Student: The target is a ubiquitin-like domain-containing protein from Roseburia.

Target sequence: MEEKVVVEFINDMKQTHVDLEIPLEITANDLVLALNEAYGLGMDTDNIFSCYLVAENPIAFLRGNKTLKEFGIRNGSYIIYRRA

Starting binder sequence: FSKEFVEELFEEVDDFMREMEEESKRLREEGRRELLKLIRESRESLYRIIRKVEREGSESNYNVFLALFIIYKSMIRRSLREKLEEQ

Modelled complex:
């Protein structure tokens, strides 16, 4: 049951953005770890519970073991890295 | 990006997928069928991204590939682990 959506990943620190087609059945932690590694965001993932991304459409703090589907992520959602 | 670099991306994807296919032999028939389908679909998605890296060559496309490869590896590993635990 692989469902994919297109989201916009926004790096607010660098003022860049990119569209990503991602599966919904991954967890928020999976997404945080992947984006942190691929884009060199500089999060300290030794404590993954201190790491999050901000979602819009709907508004959510993406962390933990819930799936993106459970957070309600959908086509056109924003995934935002912002300095906390 | 050089042809050699792009070939390395294909090889990295293929190496991972072959490892997961080998691990899938530990699954009962139904679980294995489901995992192999996931592996196939994931490989196709990653190949499309690599082709875009090859064709367009931007750092942005390469970063998308890196992100998606990490995502798909996590998804496949979790699927394998969960199916093994069910049996």
């Amino acid at each position: 049951m692989e469902e994919k959506v297109v989201v916009e990943f926004i790096n607010d620190m660098k003022q860049t953005h990119v569209d990503l087609e991602i599966p919904l059945e991954i967890t928020a932690n999976d997404l945080v770890l992947a984006l942190n590694e691929a884009y060199g965001l500089g999060m300290d993932t030794d404590n993954i519970f201190s790491c999050y991304l901000v979602a819009e459409n709907p508004i959510a703090f993406l962390r933990g073991n819930k799936t993106l589907k459970e957070f309600g992520i959908r086509n056109g959602s924003y995934i935002i890295y912002r300095r906390a | 990006f050089s042809k050699e670099f792009v070939e390395e991306l294909f090889e990295e994807v293929d190496d991972f997928m072959r490892e997961m296919e080998e691990e899938s032999k530990r699954l009962r028939e139904e679980g294995r069928r489901e995992l192999l389908k996931l592996i196939r679909e994931s490989r196709e998605s990653l190949y499309r991204i690599i082709r875009k890296v090859e064709r367009e060559g931007s750092e942005s496309n390469y970063n998308v590939f890196l992100a998606l490869f990490i995502i798909y590896k996590s998804m496949i590993r979790r699927s394998l682990r969960e199916k093994l635990e069910e049996q």

All structures and effects on binding here are computed, not measured.

In the first trial, is N63H/I70W in the binder deleterious to binding?

Tutor: Yes, it is predicted to be strongly deleterious, so the starting design remains the parent, the one we build on. H63 lies against target Y39 as the asparagine does, and W70 keeps the isoleucine's contacts with target A34 and E37. Tryptophan may be too bulky there, but this pair cannot separate the two swaps.

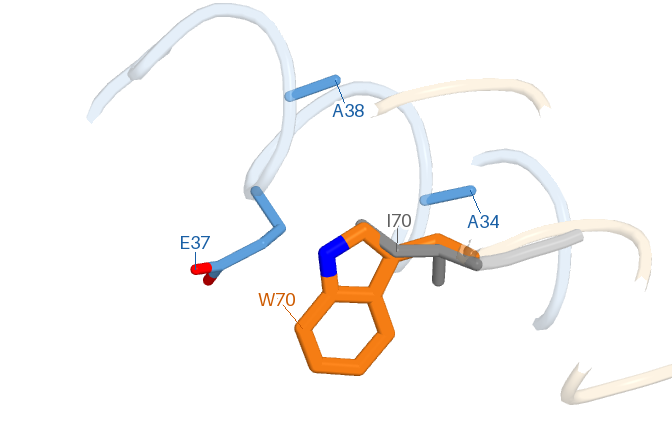
I70W beside target A34, E37 and A38, with the old side chain gray, the new one orange and target residues blue. Here and below, any dashes link polar atoms that lie close in one sampled model; some don't hold up in repeat predictions, and the text doesn't count them.

Student: What's the likely effect of N63G/L68V?

Tutor: Likely a large loss in predicted binding. Glycine gives up the side chain that rests on target Y39. Binder L68 only grazes target E21 and I22, and valine grazes just E21. Both swaps shrink the binder's surface, which a new contact between its I70 and target A38 apparently cannot offset.

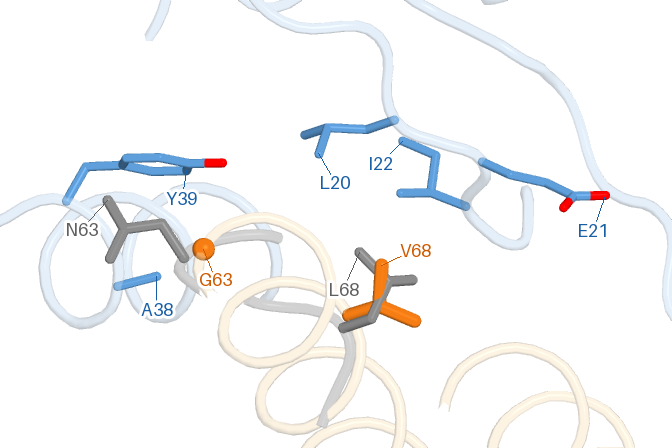
N63G/L68V with target L20, E21, I22, A38 and Y39.

Student: Does the E8K variant lose affinity for the target?

Tutor: No, predicted affinity is about preserved. The swap reverses a charge in the binder's first helix, where neither side chain makes lasting contact with the target. It is not carried forward.

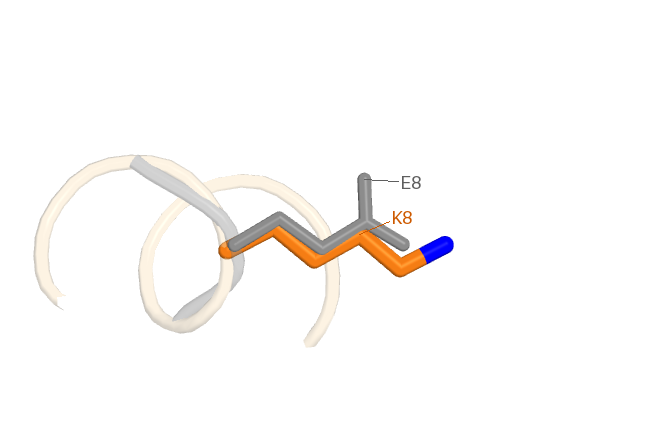
E8K, with no target residue near enough to draw.

Student: Does S45P/L66Y reduce the binder's affinity?

Tutor: Yes, modelled affinity seems to decrease. Proline removes the hydrogen bond from binder S45 to target K4 and may distort the second helix. The binder sits differently, with position 66 leaving target A38 to meet E2 and P23 and hydrogen-bond to K4. Either swap could be responsible.

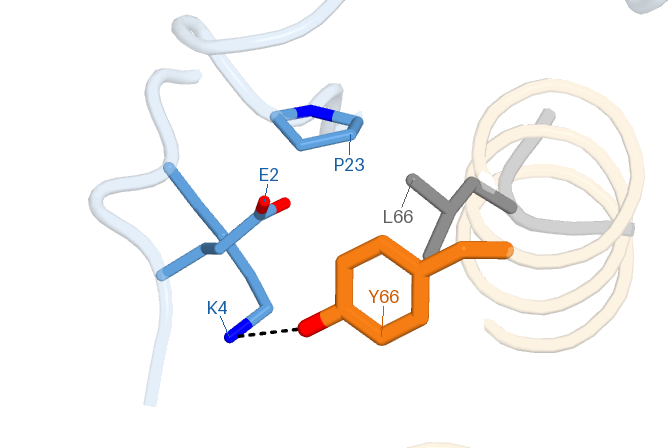
L66Y with target E2, K4 and P23, the old binder overlaid on the new pose.

Student: True or false: compared with the parent, Y72M/M75V changes binding very little.

Tutor: False; predicted binding deteriorates. In the parent's third helix, Y72 hydrogen-bonds to target K4 and rests on P23, while M75 covers target P23 and I26. The variant docks another way and loses these contacts, with M72 on target A38 and V75 just brushing target Y39.

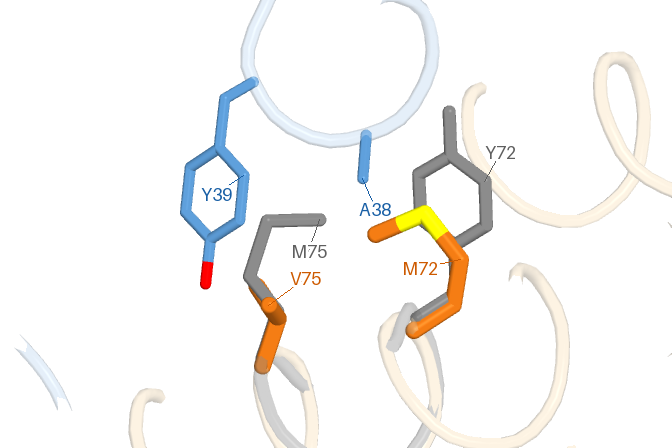
Y72M/M75V with target A38 and Y39, the old binder overlaid on the new pose.

Student: Is S45W/L66F deleterious to binding?

Tutor: Yes, severely so in the prediction. W45 lies against target K4 and E21 but lacks the serine's hydrogen bond to K4. F66 keeps target A38 and adds E37, and binder R48 no longer sits near the like charge of target K4. Much of that sounds helpful, so the lost bond or the bulky rings may outweigh it.

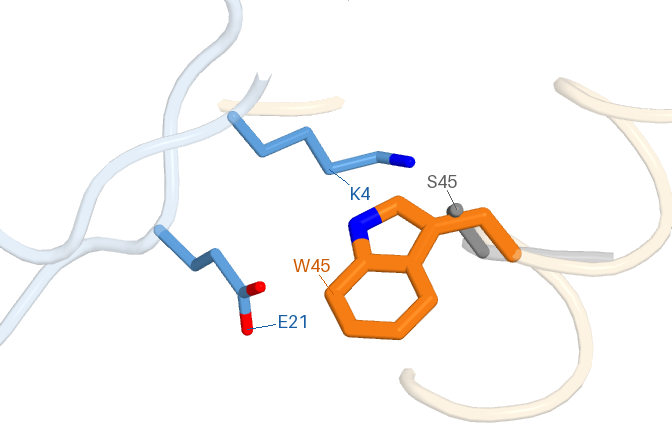
S45W with target K4 and E21.

Student: What's the likely effect of L68M?

Tutor: Likely no real change in computed binding. Methionine settles against target E21 and I22, which leucine hardly reaches, but the added contact brings no clear benefit. The parent keeps L68.

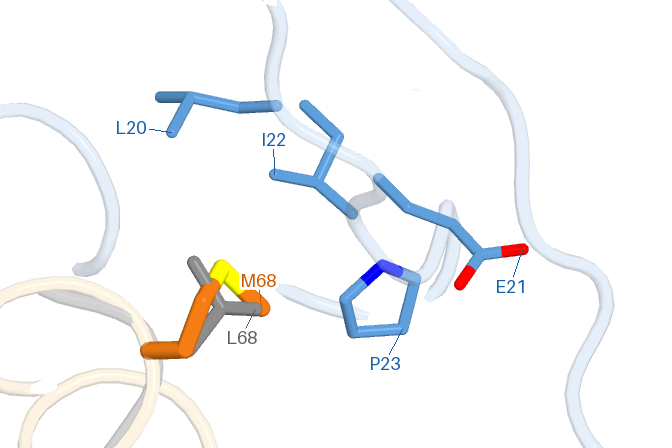
L68M with target L20, E21, I22 and P23.

Student: Does the A67L variant lose affinity?

Tutor: Yes, affinity is predicted to be lost. Binder A67 lightly touches target A34, L35, A38 and Y39, and leucine presses on all of them plus L20. Such a nonpolar patch should suit leucine chemically, so I infer that space is tight and the larger side chain keeps the helix from seating well.

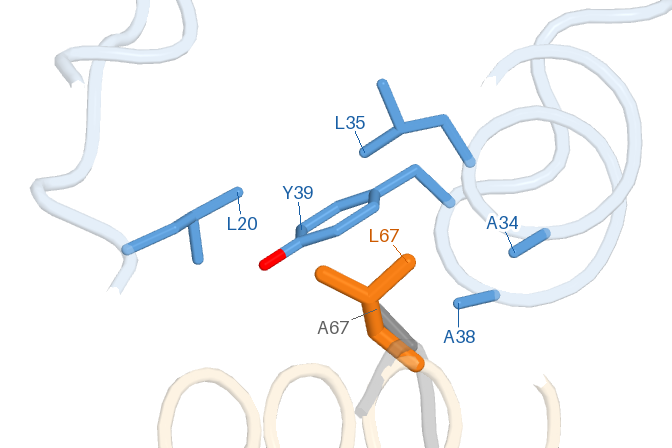
A67L with target L20, A34, L35, A38 and Y39.

Student: Does N63M/R78T reduce affinity for the target?

Tutor: Yes, it seems to decrease in the model. Binder R78 forms a salt bridge with target D30 and a hydrogen bond to the backbone of target E25, and threonine makes neither. The binder also shifts, moving position 63 from target Y39 to I26. Losing the charge pair is a plausible cause, though it is not isolated.

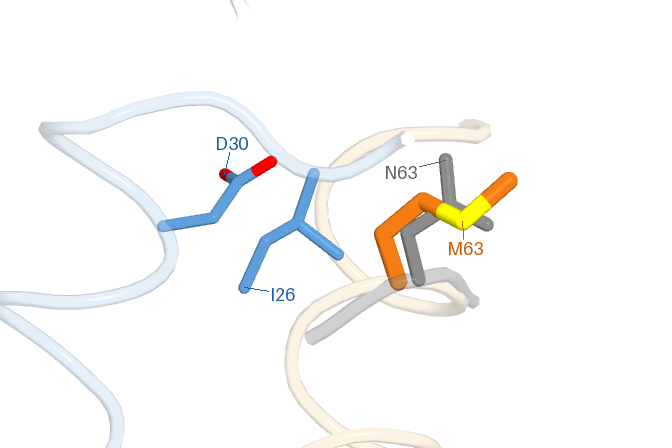
N63M with target I26 and D30, the old binder overlaid on the new pose.

Student: True or false: N63H alone changes the parent's binding very little.

Tutor: True, as predicted, and the parent stays. Histidine keeps the contact with target Y39 and adds a hydrogen bond to the backbone of target A38, without evident gain. This points to I70W as the source of the first trial's loss, at least alongside H63.

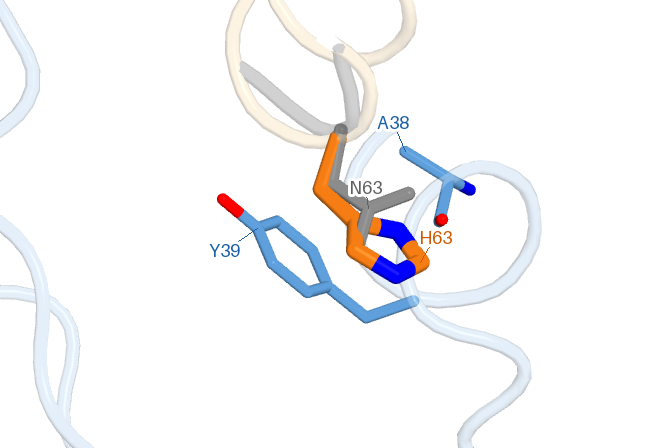
N63H with target A38 and Y39.

Student: Is L68R/I70L deleterious to binding?

Tutor: Yes, a large loss is predicted. The binder repositions, so that R68 meets target E37, and position 70 leaves target A34 and E37 for K4, E21 and P23. A new charge on a largely nonpolar face could drive that, as could the altered branching at 70.

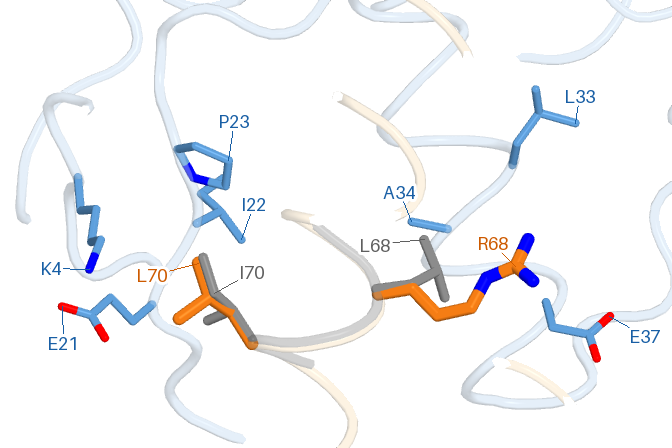
L68R/I70L with target K4, E21, P23, A34 and E37, the old binder overlaid on the new pose.

Student: What's the likely effect of V64L?

Tutor: Likely a steep loss in modelled binding. Valine sits against L20 on a target strand, whereas leucine, although larger, only skims target L20 and Y39. Both are hydrophobic, so the compact, branched shape of valine probably matters.

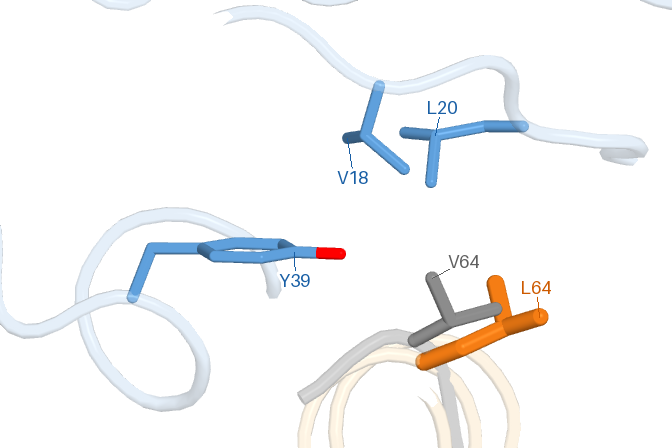
V64L with target V18, L20 and Y39.

Student: Does the L66K/S74L variant lose affinity?

Tutor: No, it gains predicted affinity and becomes the parent. K66 keeps the leucine's contact with target A38 and adds a hydrogen bond to its backbone. L74 lies against target D30, which serine scarcely touches. Lysine offers a nonpolar stem with a polar tip, and leucine adds surface and favors a helix, so either or both could help.

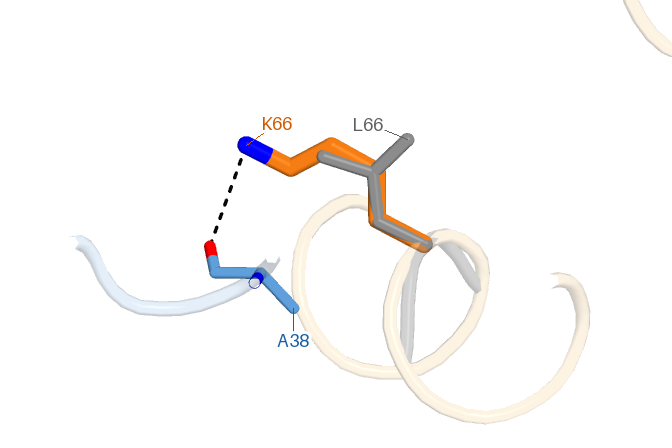
L66K with target A38.

Student: Does Y72M reduce this parent's affinity?

Tutor: Yes, predicted affinity seems to fall sharply. The parent's Y72 rests on target P23, and aromatic rings often pair well with proline. The variant cannot be placed reliably, so its contacts are unknown, but this single swap suggests that the tyrosine is an anchor.

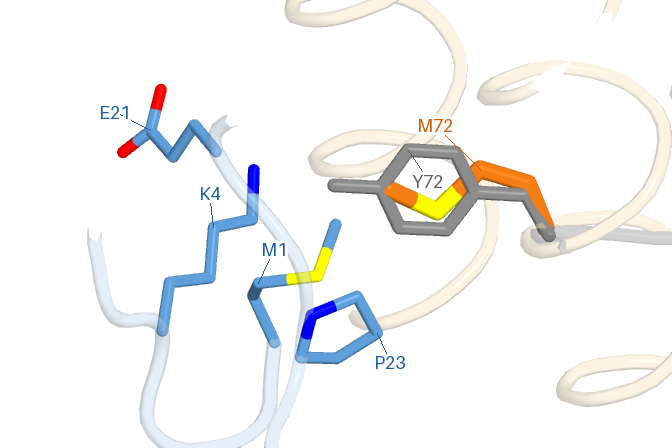
Y72M with target M1, K4, E21 and P23.

Student: True or false: compared with the parent, V64M/R78A changes binding very little.

Tutor: False; computed binding deteriorates greatly, and no trustworthy arrangement of the complex emerges. The swaps replace the valine on target L20 and remove the arginine that pairs with target D30. Their shares of the loss cannot be separated.

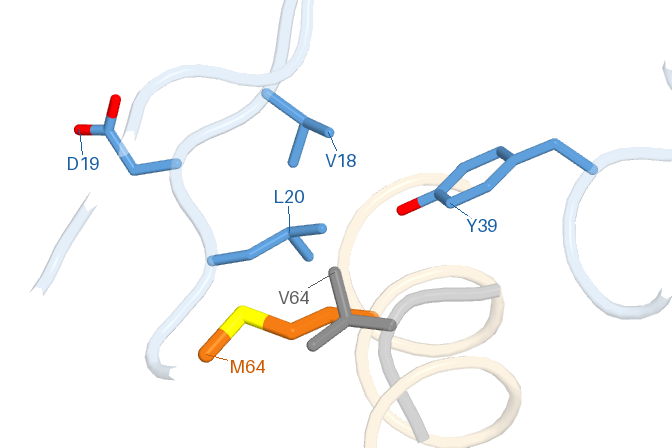
V64M with target V18, D19, L20 and Y39.

Student: Is S42V/Y72V deleterious to binding?

Tutor: Yes, it is expected to be highly deleterious, and the binder's placement is uncertain. Binder S42 has no stable contact with the target, while Y72 covers target P23. Given Y72M, I suspect the missing ring, although S42V may contribute.

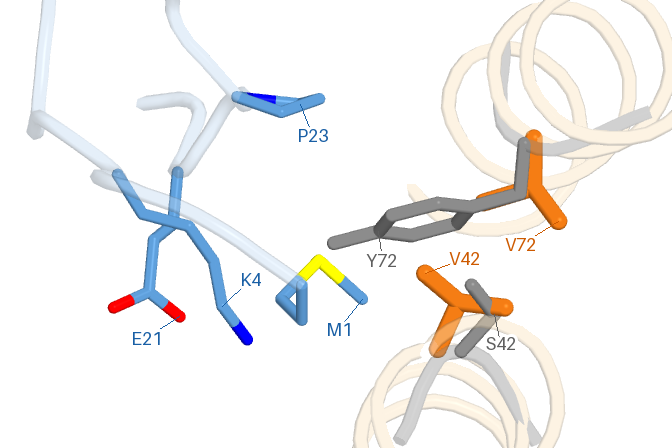
S42V/Y72V with target M1, K4, E21 and P23, the variant overlaid on the parent's pose.

Student: What's the likely effect of E11K/N63K?

Tutor: Likely a gain in predicted binding, and both swaps join the parent. The contacts don't explain it: binder position 11 has no lasting partner before or after, K63 lies on target Y39 as asparagine does, and binder K66 loses its hydrogen bond to target A38. Added positive charge might suit this acidic target, though E8K shows no such benefit.

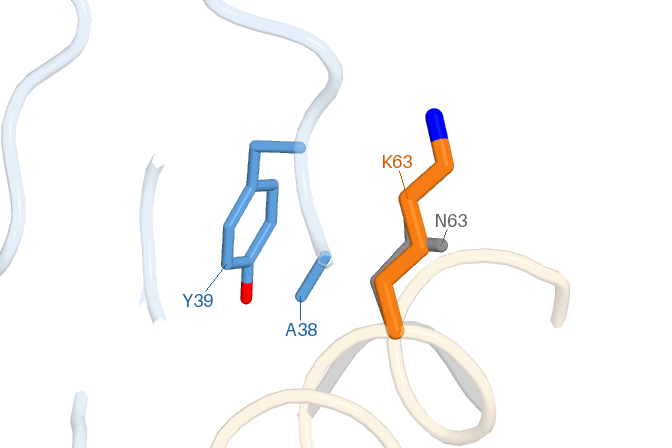
N63K with target A38 and Y39.

Student: Does the L74M/R78Q variant lose affinity?

Tutor: Yes, much of its predicted affinity is lost. The parent's L74 and R78 both engage target D30, and neutral glutamine cannot keep the salt bridge. The model finds no dependable placement for the variant, and L74M may share the blame.

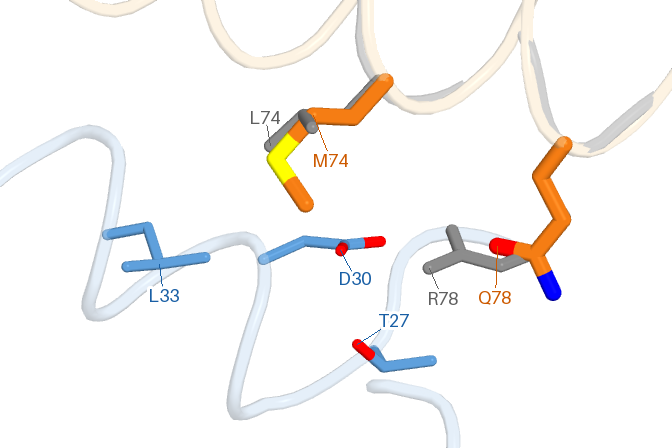
L74M/R78Q with target T27, D30 and L33, the variant overlaid on the parent's pose.

Student: Does I71M reduce the binder's affinity?

Tutor: No, modelled affinity seems to increase, and the swap is kept. Isoleucine touches target P23, I26 and A34. Methionine gives up P23, retains the others and reaches target I22, L31 and L35, while binder L68 now settles on target I22. Its flexible, unbranched chain probably threads deeper between the target's strand and helix.

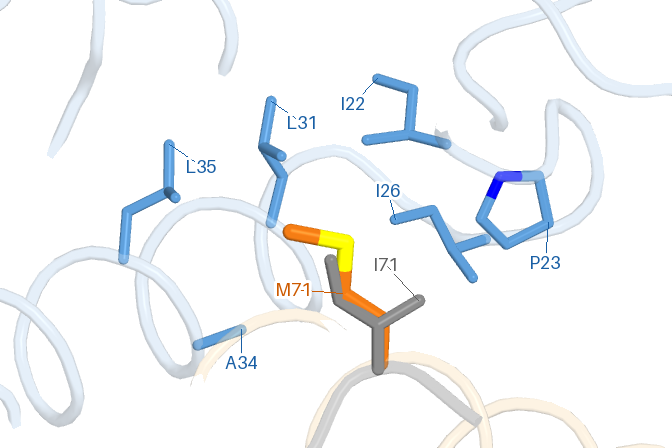
I71M with target I22, P23, I26, L31, A34 and L35.

Student: Which design is best overall?

Tutor: The one carrying E11K/N63K/L66K/I71M/S74L, which is predicted to bind far better than the start, with a confidently modelled interface.

Its sequence: FSKEFVEELFKEVDDFMREMEEESKRLREEGRRELLKLIRESRESLYRIIRKVEREGSESNYKVFKALFIMYKLMIRRSLREKLEEQ

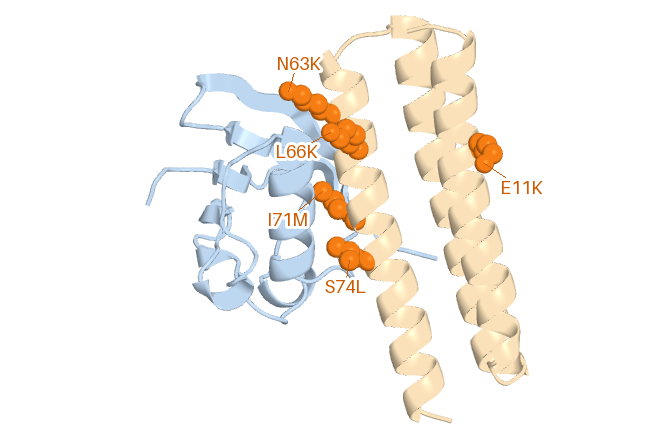
The final complex, with the target pale blue, the binder pale orange and side chains that differ from the start as orange spheres.

Student: What does this target want from a binder?

Tutor: The predictions favor a closely fitted, mostly nonpolar face on the binder's third helix. That means valine at 64 against target L20, a small alanine at 67, isoleucine at 70 over target A34 and E37, and methionine at 71 reaching target I22, L31 and L35. They also favor tyrosine at 72 on target P23, with binder M75 covering target P23 and I26 beside it.

Around that face, they favor arginine at 78 for target D30 and serine at 45 for target K4, along with lysines at 63 and 66 near target Y39 and A38, and leucine at 74 on target D30 and L33. Support for these, and for M75, comes from paired swaps, so it is less certain.

They argue against enlarging binder positions 64, 67 or 70, removing the ring at 72, or dropping the charge at 78. Extra contact alone is no guide: it accompanies a predicted gain at 71, no real change at 68 and a loss at 67.